# Reading a minibinder interface, swap by swap

The target is an NTP-binding protein from Pseudomonadota, possibly a single domain of it. Nobody has measured binding here: every structure and effect comes from computational prediction.

Target sequence: MSPADAQVLALQGPLTIASVGEWRERGRELARKGDLTIDLSAVTEADSAALAVLIDWLRTARGAGHTLTQRGMPGGLCSLAALYGVDELIPAQA

Starting design: SVFDEIREYLKEAYEEREEDEDIEDYGDKLADRIKEILKANFKDKLSVNFIELVLSLIYALGERLHKGEEKLIDSYVNMFEELYDNQ

Predicted complex (target, then binder):
């Protein structure tokens, strides 16, 4: 049973410019409602669209008075975040 | 390039920021100008996903620029260019 203190949105499949549309509004809605954890462990492909949507969701959560963290970010996406200098913008789950 | 134009605008907007300027008004100003630049250079050639992601990033960037984080300009513009290349 998941902890009761945060919802989890488990992403899967490609998280790219072509595919983020299926997730974008769902993550915004959850971010507005409460603290949110984004689970990226099943993401199979990612580009900057993944970083963009995580940043957007984080801003949405903070605007509503909530937190957002991520877990399971694929190594390729971590490298991309570091390349662009935005890795510190997206909090990792402890 | 268009992304050089965006970068230069964001640097100017950072230099001209005022500490008592409302943060949402600042973000709206940036977003309006970025929409103009994109429309003037690309017209109908941009996907809805691209436009929505860039504008979302601009609001997030605007909040950080308002707080003095100028070095994020290059980070975000590089992401804009990758998003364009991948659409």
């Amino acid at each position: 049973m998941s902890p009761a203190d945060a919802q989890v949105l488990a992403l899967q499949g490609p998280l790219t410019i072509a595919s983020v549309g299926e997730w974008r509004e769902r993550g915004r809605e959850l971010a507005r409602k409460g603290d949110l954890t984004i689970d990226l462990s099943a993401v199979t492909e990612a580009d900057s669209a993944a970083l963009a949507v995580l940043i957007d969701w984080l801003r949405t959560a903070r605007g509503a008075g909530h937190t957002l963290t991520q877990r399971g970010m694929p190594g390729g996406l971590c490298s991309l975040a570091a390349l662009y200098g935005v890795d510190e913008l997206i909090p990792a789950q402890a | 390039s268009v992304f050089d134009e965006i970068r230069e605008y964001l640097k100017e907007a950072y230099e001209e920021r005022e500490e008592d300027e409302d943060i949402e008004d600042y973000g709206d100003k940036l977003a309006d100008r970025i929409k103009e630049i994109l429309k003037a250079n690309f017209k109908d050639k941009l996907s809805v996903n691209f436009i929505e992601l860039v504008l979302s990033l601009i609001y997030a960037l605007g909040e950080r620029l308002h707080k003095g984080e100028e070095k994020l300009i290059d980070s975000y513009v590089n992401m804009f260019e990758e998003l364009y290349d991948n659409q």

The 87-residue binder rests on the target through helices 3 and 4. In helix 3, Leu53 and Leu57 cover a hydrophobic patch that includes target Val20, Ala49, Ala52 and Ile55, while Glu52 and Glu63 pair with target Arg24 and Arg59. In helix 4, Met79 and its neighbours gather around target Tyr84.

Each mutant is compared with the parent, the best design so far.

## 1. A31I

Is A31I a favourable change for binding?

Result: Yes, it is predicted to be favourable, and it becomes the parent.

Binder Ala31, in helix 2, has no steady target contact, and isoleucine only grazes target Arg59. However, the pose shifts: binder Glu52 trades target Arg24 for Arg28, and binder Asn49 hydrogen-bonds to Arg24. The benefit may come from this reseating.

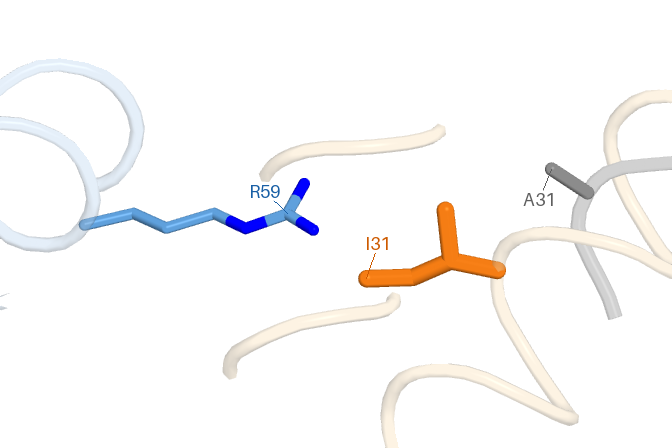
A31I beside target Arg59, with the old side chain gray, the new one orange and target residues blue. Throughout, dashed lines are the polar contacts of just the one model drawn; only those that persist from model to model count as bonds in the text.

## 2. A60L + R64I

Does A60L + R64I bind more strongly or more weakly?

Result: Much more weakly, the model predicts.

In helix 3, binder Ala60 lies against target Ile55, and leucine also reaches Val86 and Leu89. Binder position 64 exchanges a faint touch on target Gly85 for one on Tyr84. Binder Tyr59 loses its hydrogen bond to target Arg62. Crowding is plausible, but neither swap can be blamed alone.

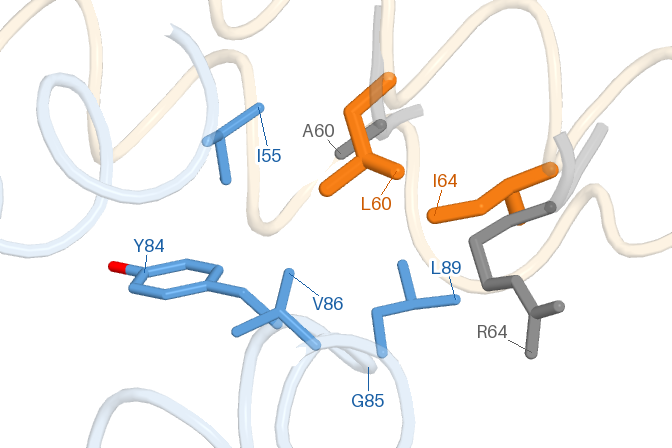
A60L + R64I with target Ile55, Tyr84, Gly85, Val86 and Leu89.

## 3. M79I

Would you call M79I a gain or a loss?

Result: Seemingly a large loss in predicted binding.

Binder Met79 contacts target Ser48 and Tyr84, whereas isoleucine keeps only Tyr84. Methionine's long, flexible chain probably spans a space that the shorter, branched one cannot.

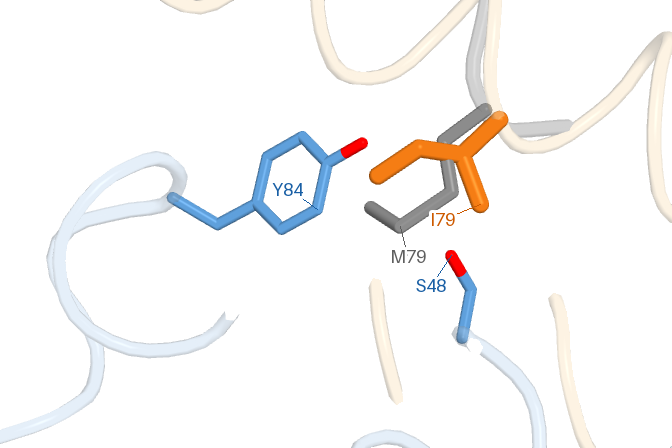
M79I with target Ser48 and Tyr84.

## 4. L57R + R64S

Is L57R + R64S worse at binding than the parent?

Result: Yes, it is computed to be far worse.

Binder Leu57 sits against target Ala52, and binder Arg64 skims target Gly85. The mutant yields no reliable pose, so its contacts are unknown. Putting a charge on the hydrophobic patch is a likely cost, though the swaps are not separated.

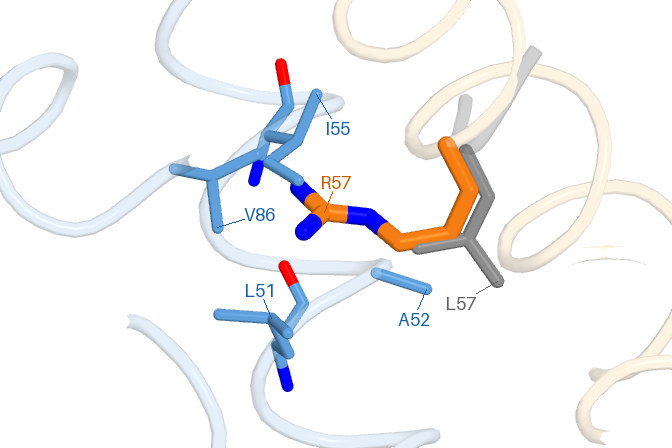
L57R laid onto the parent's pose, with target Leu51, Ala52, Ile55 and Val86.

## 5. L83Y

Is the L83Y mutant a poorer binder?

Result: Yes, it is expected to be poorer.

In helix 4, binder Leu83 touches target Ile17 and Ala49. Tyrosine leaves Ala49 and hydrogen-bonds to target Asp47 and the Ser48 backbone, while binder Leu53 loses target Ile17 and Val20. The new polar bonds apparently do not repay the disturbed packing.

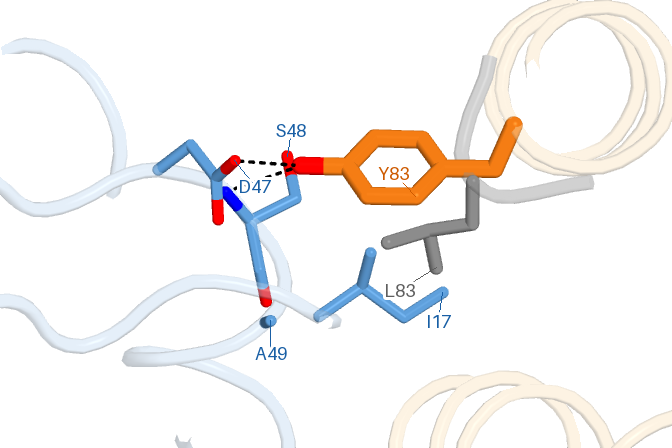
L83Y with target Ile17, Asp47, Ser48 and Ala49.

## 6. Y76R + Q87S

Could you say whether Y76R + Q87S favours binding?

Result: No, the prediction is strongly unfavourable.

Binder Tyr76, in helix 4, lies against target Tyr84 and hydrogen-bonds to its backbone. Arginine keeps the bond without the packing. In the binder's tail, Gln87 rests on target Ile17, which serine hardly reaches. Either loss could matter.

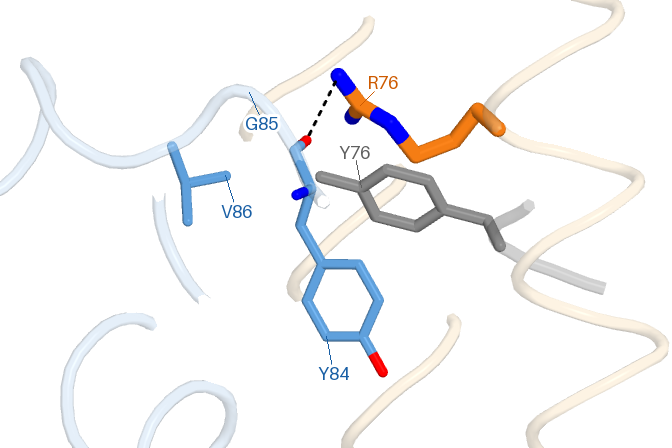
Y76R with target Tyr84, Gly85 and Val86.

## 7. N49I

Pick the word for binding with N49I: stronger or weaker?

Result: Weaker, by a wide predicted margin.

Binder Asn49, in helix 3, hydrogen-bonds to target Arg24 and the Ile17 backbone. Isoleucine can do neither and settles against target Val20. The pose shifts, returning binder Glu52 from target Arg28 to Arg24. The amide probably helps hold the helix in register.

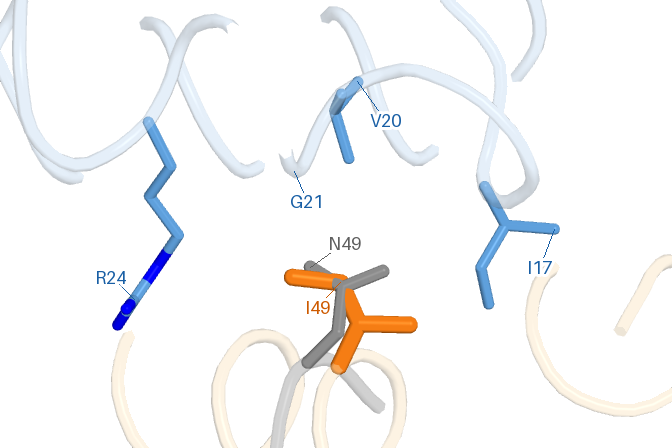
N49I with target Ile17, Val20, Gly21 and Arg24.

## 8. S56Y

In your view, is S56Y a gain or a loss?

Result: Seemingly a heavy loss, as modelled.

Binder Ser56 nestles against target Ile55 and hydrogen-bonds to target Asp56. Tyrosine gives up that bond and spreads across target Arg24, Arg28 and Asp56. The pose moves, and binder Glu52 loses Arg28. The ring seems too bulky for this spot.

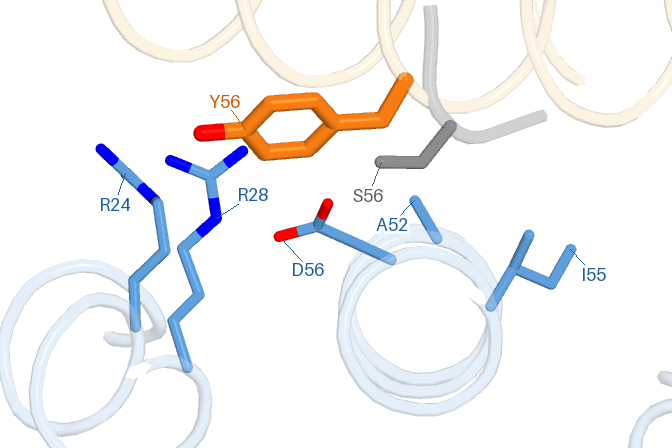
S56Y with target Arg24, Arg28, Ala52, Ile55 and Asp56.

## 9. E52Y

Does E52Y bind worse than the parent?

Result: Yes, much worse in the prediction.

Binder Glu52 forms a salt bridge with target Arg28 but lies near the like-charged target Asp56. Tyrosine removes both interactions and leans on target Arg24, while binder Ser56 loses its hydrogen bond. The attraction appears to outweigh the repulsion.

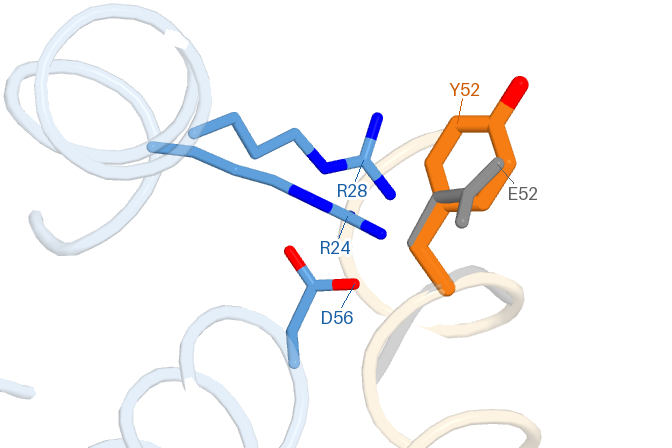
E52Y with target Arg24, Arg28 and Asp56.

## 10. A60I

Does A60I make a poorer binder?

Result: Yes, a far poorer one is predicted.

Isoleucine keeps binder Ala60's contact with target Ile55 and adds Leu89, but binder Leu53 and Leu83 both lose target Ile17. Added bulk may lever the surfaces apart, which would also fit the earlier mutant carrying leucine here.

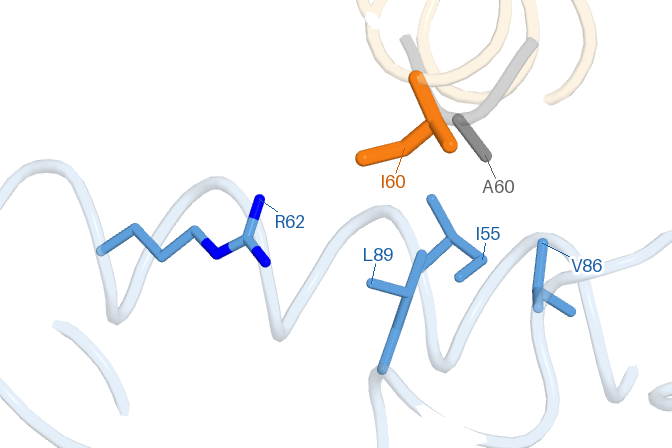
A60I with target Ile55, Arg62, Val86 and Leu89.

## 11. S75R + N86K

Is S75R + N86K a favourable change?

Result: Yes, it is computed to be favourable, and both swaps join the parent.

Both sit in helix 4. Binder Ser75 touches target Tyr84; arginine also lies along target Leu83 and hydrogen-bonds to its backbone. Binder Asn86 merely brushes target Ile17, whereas lysine forms a salt bridge with target Asp47. Long, positive side chains seem to suit these sites, though we cannot divide the credit.

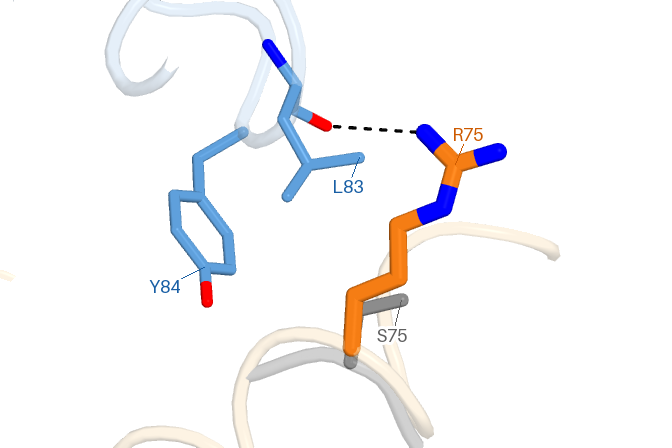
S75R with target Leu83 and Tyr84.

## 12. Y76N

Stronger or weaker binding with Y76N?

Result: Far weaker, according to the model.

Asparagine scarcely reaches target Tyr84, losing both the packing and the backbone hydrogen bond of binder Tyr76. Since arginine here also lost the packing, the aromatic ring probably matters.

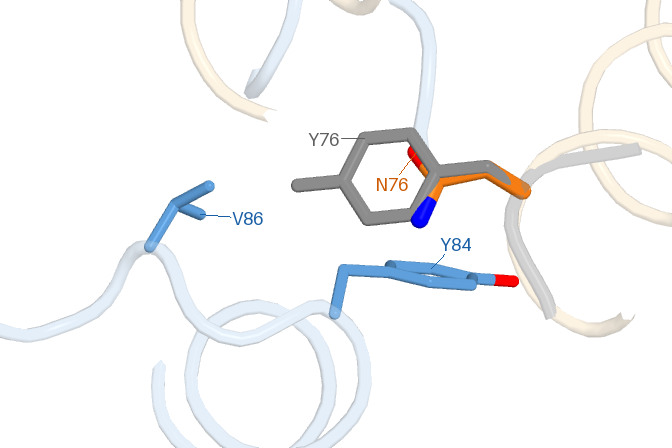
Y76N with target Tyr84 and Val86.

## 13. L72M

Would you count L72M as a gain or a loss?

Result: Seemingly neither; predicted binding is about equal, and the parent stays.

At binder position 72 in helix 4, leucine and methionine both rest on target Tyr84, so either hydrophobic chain seems adequate. A salt bridge appears between binder Asp28 and target Arg59, without evident benefit.

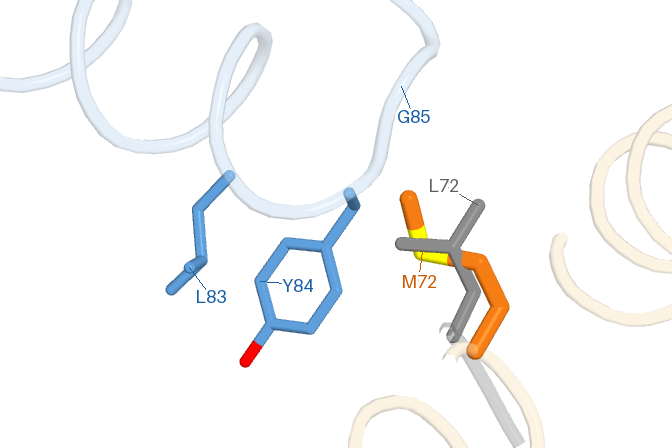
L72M with target Leu83, Tyr84 and Gly85.

## 14. L53V

Is L53V worse at binding than the parent?

Result: No, it is predicted to be better, and it is carried forward.

Valine keeps binder Leu53's contacts with target Ile17, Ala49 and Ala52 but gives up Val20. Elsewhere, binder Tyr59 gains target Ile55, and binder Leu83 leaves target Ala49. A smaller side chain may let helix 3 settle better, though the contacts alone do not explain the gain.

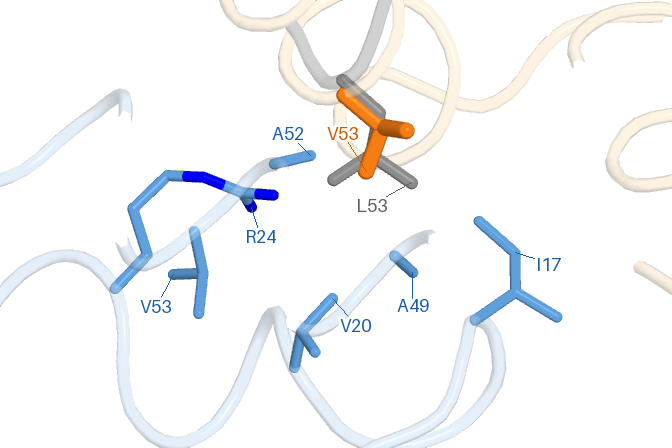
L53V with target Ile17, Val20, Arg24, Ala49, Ala52 and Val53.

## 15. E52M

Is the E52M mutant a poorer binder?

Result: Yes, it is expected to be much poorer.

Methionine preserves binder Glu52's packing against target Arg24 but cannot form the salt bridge with Arg28. Binder Ser56 again loses its bond to target Asp56. Two uncharged replacements now suggest that the negative charge is what counts.

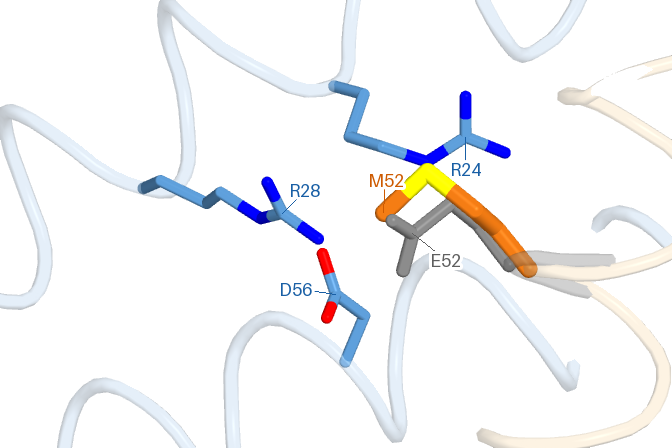
E52M with target Arg24, Arg28 and Asp56.

## 16. R64Q

Could you say whether R64Q favours binding?

Result: It is neutral in the prediction, so the parent stays.

Binder Arg64 only skims target Gly85. Glutamine sits closer and hydrogen-bonds to the target Tyr84 backbone, to no clear advantage. Positive charge seems dispensable here.

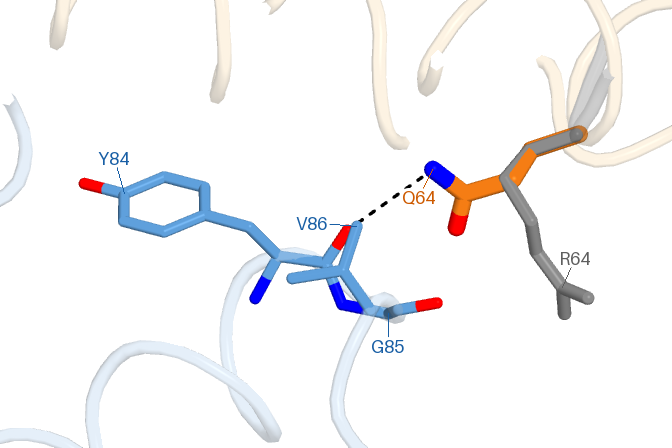
R64Q with target Tyr84, Gly85 and Val86.

## What the target wants

The best design is mutant 14, carrying A31I + L53V + S75R + N86K. Its interface is modelled with confidence, and it is predicted to bind far better than the start.

Final design: SVFDEIREYLKEAYEEREEDEDIEDYGDKLIDRIKEILKANFKDKLSVNFIEVVLSLIYALGERLHKGEEKLIDRYVNMFEELYDKQ

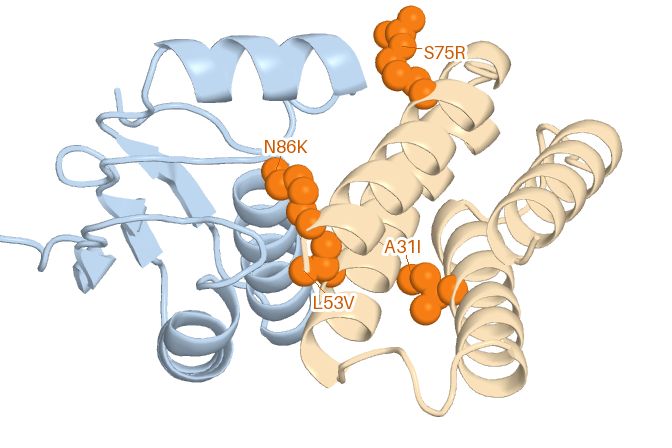
The final complex, target pale blue and binder pale orange, with side chains that differ from the start as orange spheres.

Along binder helix 3, the predictions favor modest hydrophobic side chains over the target's Ile17, Ala49, Ala52 and Ile55: valine at 53, leucine at 57 and just alanine at 60. Beside them they favor polar partners: binder Asn49 for target Arg24 and the Ile17 backbone, Glu52 for target Arg28, and a small Ser56 for target Asp56.

In helix 4, they favor surrounding target Tyr84 with an aromatic Tyr76 and a flexible Met79, and keeping leucine at 83. Binder Arg75 and Lys86, facing target Leu83 and Asp47, help as a pair. Ile31 seems to help indirectly, while positions 64 and 72 tolerate the similar side chains tried alone.

The predictions argue against bulk at binder positions 56, 60 and 83, shorter side chains at 76 and 79, hydrophobic replacements at 49 and 52, and probably charge at 57. Added contacts tend not to pay when they displace those already holding the helices in place.